# Fitting a helical minibinder to a cyclin-like domain

The site on this eukaryotic cyclin-like domain-containing protein mixes leucines, a valine, a methionine and tyrosines with charged side chains and exposed backbone. A binder has to cover the oily surface without stranding the polar groups beside it.

The target: MQKESRTVTLQNGKRRIQQLASQMNLNQHCVDTAFNFFKMAVSKQMTRGRKHTHVIAACLYLTCRAEKTPHMLLDFSDVLQVNVYTLGRTYLHLAKELCINLPDVGQ

The starting binder, 70 residues long: MTLEEAFEIFGDEGLYEAFKEELDKDKPDPEKAIRLLRKQYNILRRQGEYRKAKAVKVLIEEFEKKRREQ

All structures and binding outcomes here come from computation, not measurement. Each variant is built on the template, the best design so far. Residues belong to the binder unless attributed to the target.

## 1. A18L/K39A

A18, in helix 2, has no steady contact, while K39, in helix 3, forms a salt bridge with target D78. Versus the starting design, the variant is predicted to bind better, and it becomes the template. L18 settles against target Y61 and Y91, and A39 only grazes D78. The new hydrophobic contact plausibly outweighs the lost bridge.

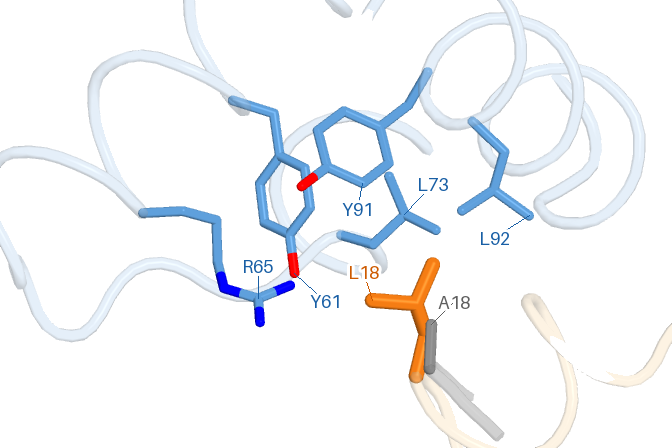
A18L near target Y61, R65 and Y91, with the old side chain gray, the new one orange and target residues blue. Dashes in these pictures mark polar contacts in a single prediction; the description keeps to bonds found in a majority of the models.

## 2. F19L/E22D

In helix 2, F19 rests on target V84, while E22 meets target M72 and L73, hydrogen-bonding to the latter's backbone. With these edits the modelled complex strengthens, and both are kept. L19 lies against target L74. D22 retains the backbone bond and also hydrogen-bonds to target Y61. Shorter side chains may suit this close approach.

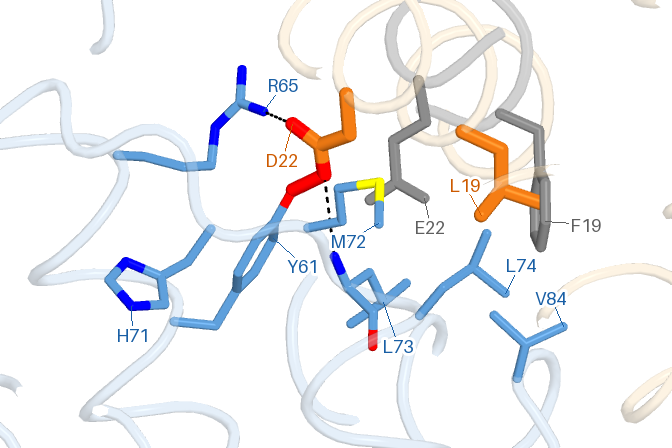
F19L and E22D near target Y61, M72, L73, L74 and V84.

## 3. I9H/A55L

I9, in helix 1, and A55, in helix 4, both brush target Y85. The predicted interaction loses much of its strength, so the template stands. H9 finds no steady partner, L55 meets target S77 and D78, and the pose shifts, with F10 leaving target Y85. The larger leucine may favor a poorer docking arrangement.

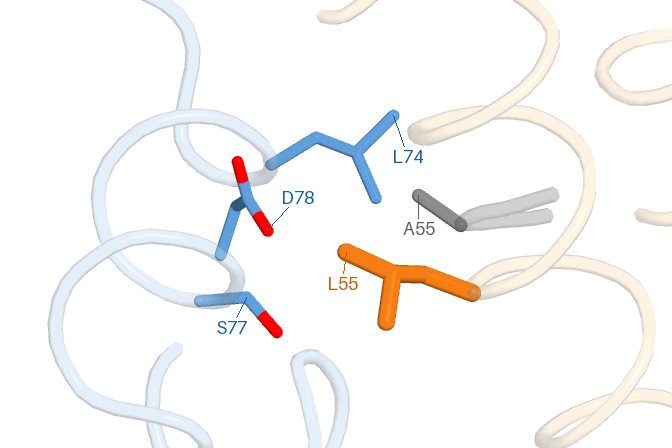
A55L near target L74, S77 and D78, with the old binder laid onto the new pose.

## 4. D24N

D24, in helix 2, has no steady partner on the target. Versus the template, D24N is predicted to bind about equally well and is not adopted. N24 makes no lasting contact either, so this charge seems to matter little.

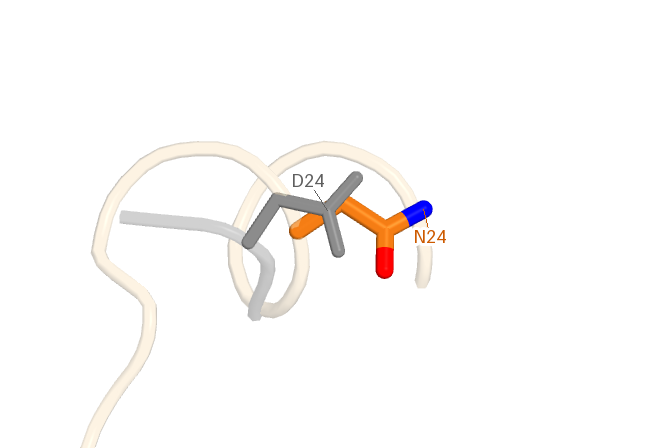
D24N, with no target residue close enough to draw.

## 5. L18F/K52R

L18 contacts target R65, Y91 and L92, and K52, in helix 4, leans on target Y85. Owing to this pair, the computed complex weakens, and neither edit is kept. F18 touches target Y61, L73, Y91 and L92, while R52 stays on Y85 near the like-charged target R89. Either an awkward ring fit or repulsion could be responsible.

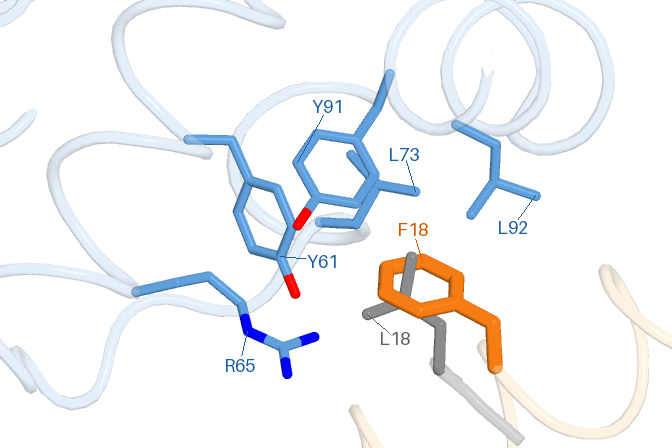
L18F among target Y61, R65, L73, Y91 and L92.

## 6. L15N/K32Q

L15, in helix 2, covers target Y85 and G88, and K32, in helix 3, pairs with target D75. The variant's predicted interaction falls far below the template's, and it is dropped. N15 hydrogen-bonds to the backbone of target Y85, but Q32 loses the salt bridge and L44 slips off Y85. The new bond probably cannot repay burying an amide and giving up an ion pair.

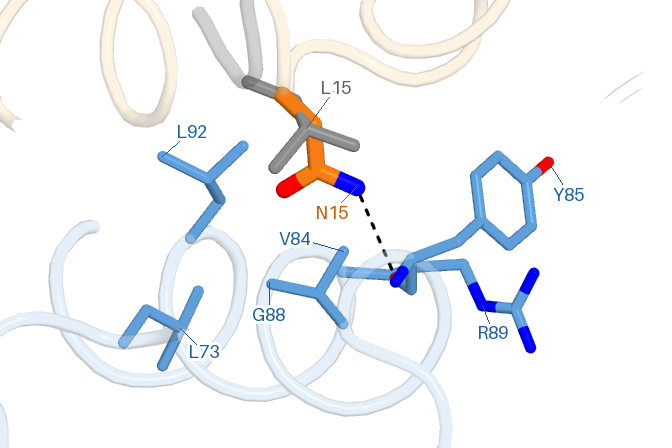
L15N near target V84, Y85, G88 and L92.

## 7. I43L/K52R/R67V

I43, in helix 3, grazes target Q81 and N83. In helix 4, K52 lies on target Y85 and R67 has no steady contact. This variant is predicted to bind better and becomes the template. L43 fits against target V82 and N83, Q40 gains target L74, R52 stays on Y85, and V67 remains uninvolved. Leucine's shape is a plausible cause, though not isolated. Since R52 is tolerated here, suspicion in variant 5 shifts toward F18.

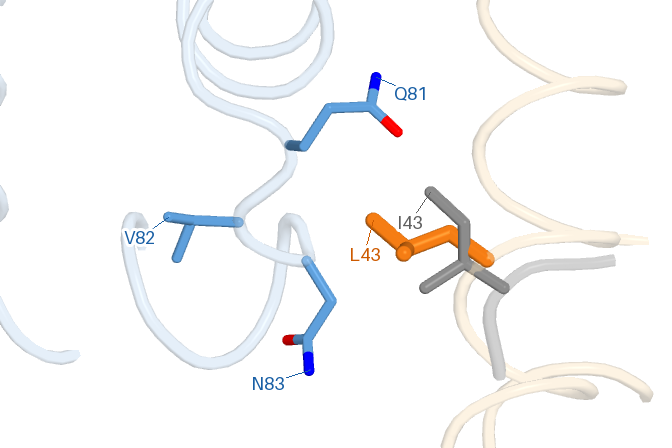
I43L beside target Q81, V82 and N83.

## 8. L18F/R52A/A55V

L18 touches target R65 and Y91, R52 rests on target Y85, and A55 has no steady contact. With these edits the modelled complex weakens sharply, leaving the template unchanged. F18 meets target Y61, L73 and Y91, neither A52 nor V55 engages, and E21 loses its salt bridge to target R65. The ring may disturb that corner, though the other edits could contribute.

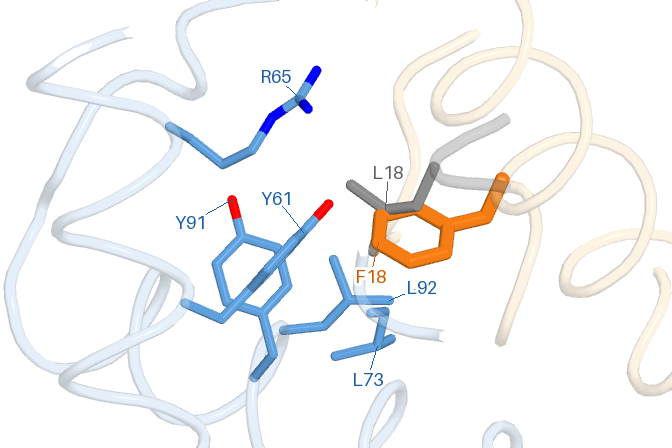
L18F near target Y61, R65, L73 and Y91.

## 9. L18A/A33E

L18 again starts against target R65 and Y91, while A33, in helix 3, skims target M72. The predicted interaction is far weaker, and the variant is discarded. No reliable pose emerges, so there are no new contacts to read. Alanine presumably gives up the leucine's packing, but the starting design docks with A18, so the added glutamate may also hurt.

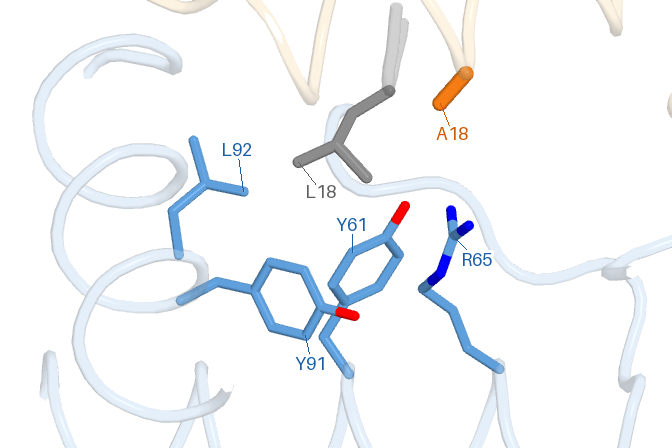
L18A near target Y61, R65, Y91 and L92, with the variant laid onto the earlier design's pose.

## 10. D22E/K25R/R52K

D22 hydrogen-bonds to target Y61 and the L73 backbone, loop residue K25 brushes target T69 and H71, and R52 lies on target Y85. Predicted binding is about level with the template, which stays. E22 keeps those hydrogen bonds, K52 keeps Y85, and R25 approaches the like-charged target R65. Either acid seems workable at 22.

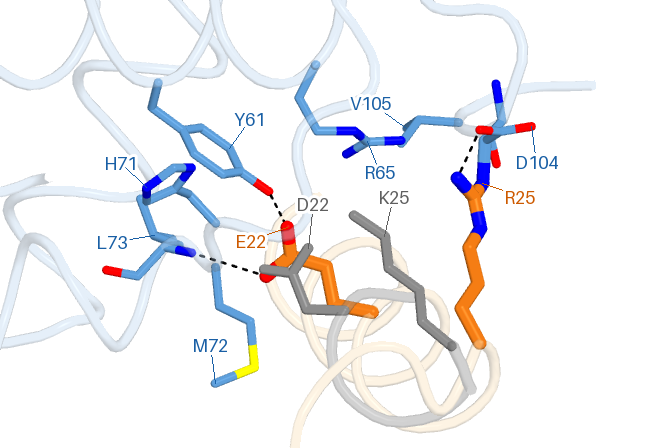
D22E and K25R near target Y61, R65, H71, M72 and L73.

## 11. L19F

L19 sits against target L73 and V84. Owing to this single edit, the computed complex weakens, so leucine stays. F19 touches the same residues, but L18 loses target R65, and K27 loses target M72 and the P70 backbone. The ring may nudge helix 2 and the following loop out of place, which also supports a role for F19L in variant 2.

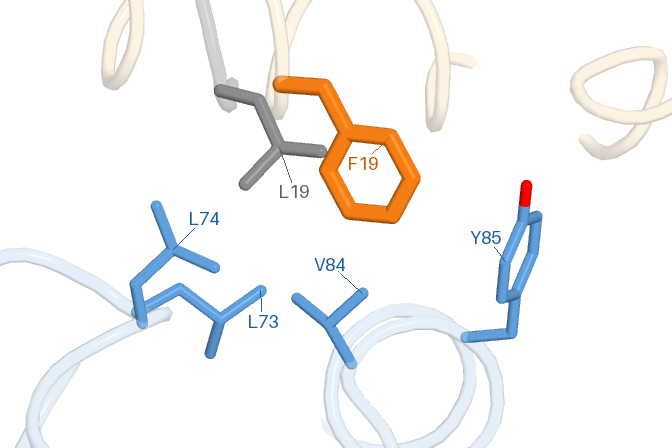
L19F near target L73, L74, V84 and Y85.

## 12. A33K

A33 only just reaches target M72. The predicted interaction gains strength, and A33K joins the template. K33 now packs against the methionine, probably through its hydrocarbon stem. The binder's loop also trades contacts: P28 meets target M72 and K25 bonds to the target's H71 backbone, while K27 lets go.

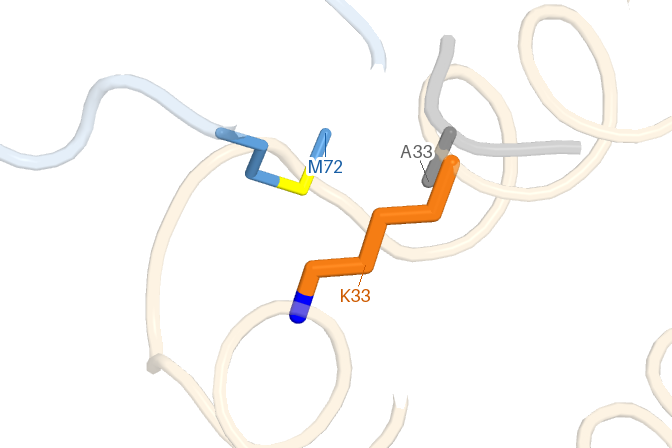
A33K beside target M72.

## 13. I9V/E13G/K20V

I9 rests on target Y85, while E13, in a loop, and K20, in helix 2, have no steady contacts. Versus the template, this variant is predicted to bind better, and all three edits are kept. V9 merely grazes target Y85, G13 brushes target L92, and V20 finds no partner. These contacts do not explain the gain.

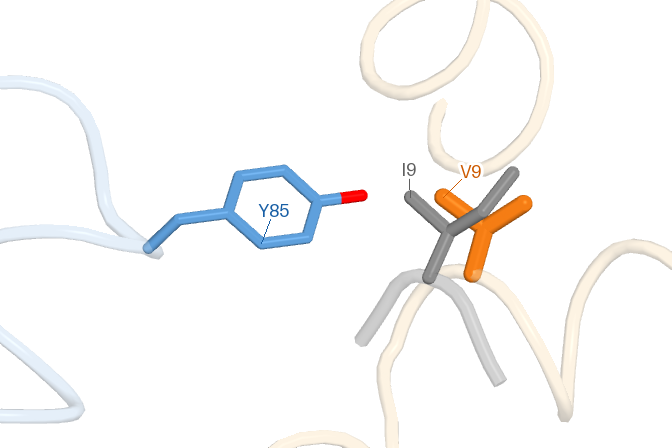
I9V beside target Y85.

## 14. L19V/R52A

L19 lies on target V84, and R52 both touches target Y85 and hydrogen-bonds to it through the binder's backbone. The modelled complex holds about as well as before, and the template is retained. V19 makes only glancing contact, while A52 preserves both interactions with Y85. The long side chain at 52 therefore looks dispensable here.

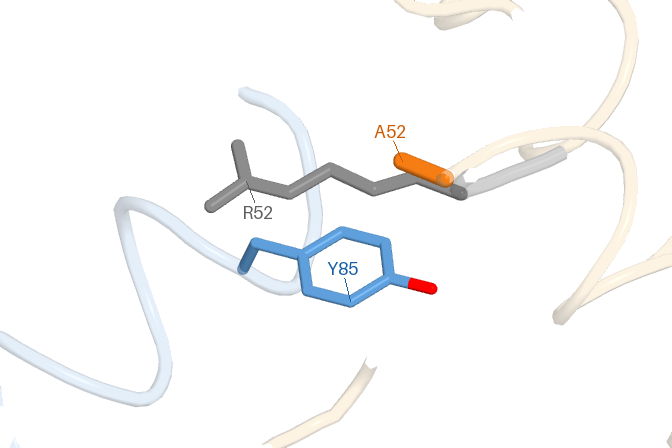
R52A beside target Y85.

## 15. L18K/A39I

L18 nestles against target Y61, R65 and Y91, while A39 grazes target D78. The predicted interaction loses a great deal of strength, and neither edit is kept. K18 gives up that packing and brings positive charge near target R65, the likeliest cause. I39 still hardly reaches D78, and L43 and R46 lose target Q81.

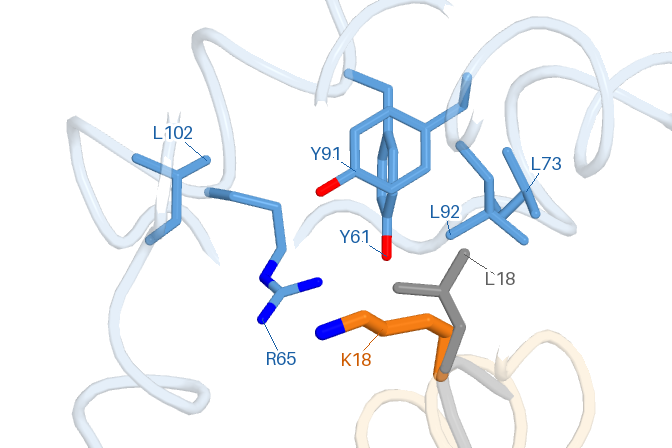
L18K near target Y61, R65, Y91 and L92.

## 16. L15H/P28L/K33Y

L15 rests on target Y85, while P28 and K33 both touch target M72. Predicted binding is far worse than the template's, and the variant is set aside. H15 moves to target L73 and G88, L28 stays on M72, and Y33 spans target M72 and L74. L19 loses target V84 and E21 its bridge to target R65, suggesting that the added bulk unsettles helix 2.

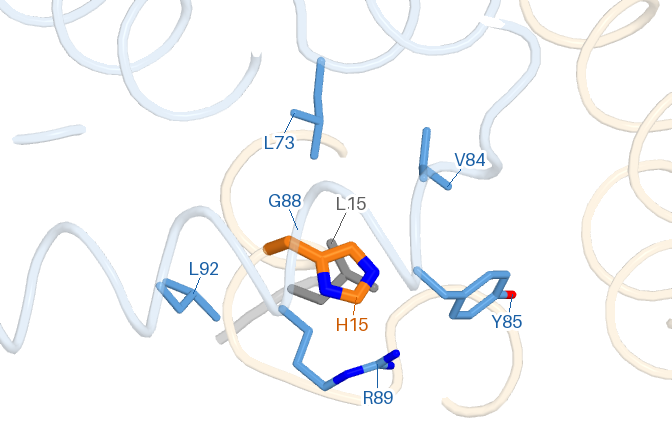
L15H near target L73, Y85, G88 and L92.

## The resulting design

Variant 13 is the best overall, with a confidently modelled interface and far better predicted binding than the start. It carries I9V/E13G/A18L/F19L/K20V/E22D/A33K/K39A/I43L/K52R/R67V.

Its sequence: MTLEEAFEVFGDGGLYELLVEDLDKDKPDPEKKIRLLRAQYNLLRRQGEYRRAKAVKVLIEEFEKKVREQ

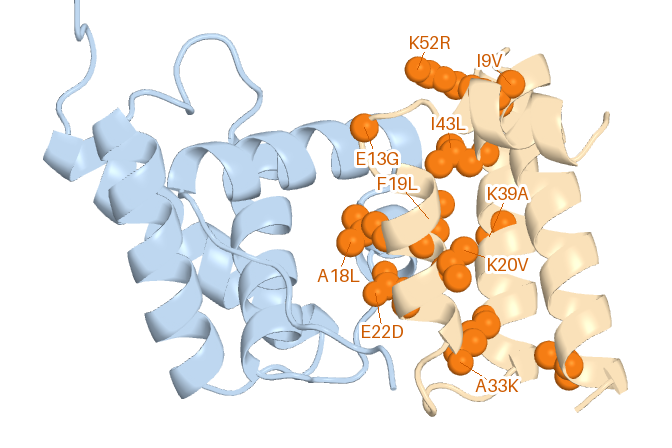
The final complex, with the target pale blue, the binder pale orange and side chains that differ from the start as orange spheres.

## What this target wants

The predictions favor medium-sized aliphatic side chains along helix 2: leucine at 15 against target Y85, at 18 against target Y61, R65 and Y91, and at 19, where valine also seems tolerated, against target V84. Beside them, E21 pairs with target R65, and an acid at 22 bonds to target Y61 and the L73 backbone.

On helix 3, the models favor lysine at 33 against target M72 and retain K32 opposite target D75. L36 and L37 cover target L74, while Q40, L43, L44, R46 and Q47 follow the target from Q81 to Y85, although of these last seven only position 43 is varied. Positions 24 and 52 appear permissive.

The clearest thing to avoid is phenylalanine at 19. Evidence from combined edits also argues against a ring, lysine or alanine at 18, polar residues at 15, glutamate at 33 and extra bulk at 55.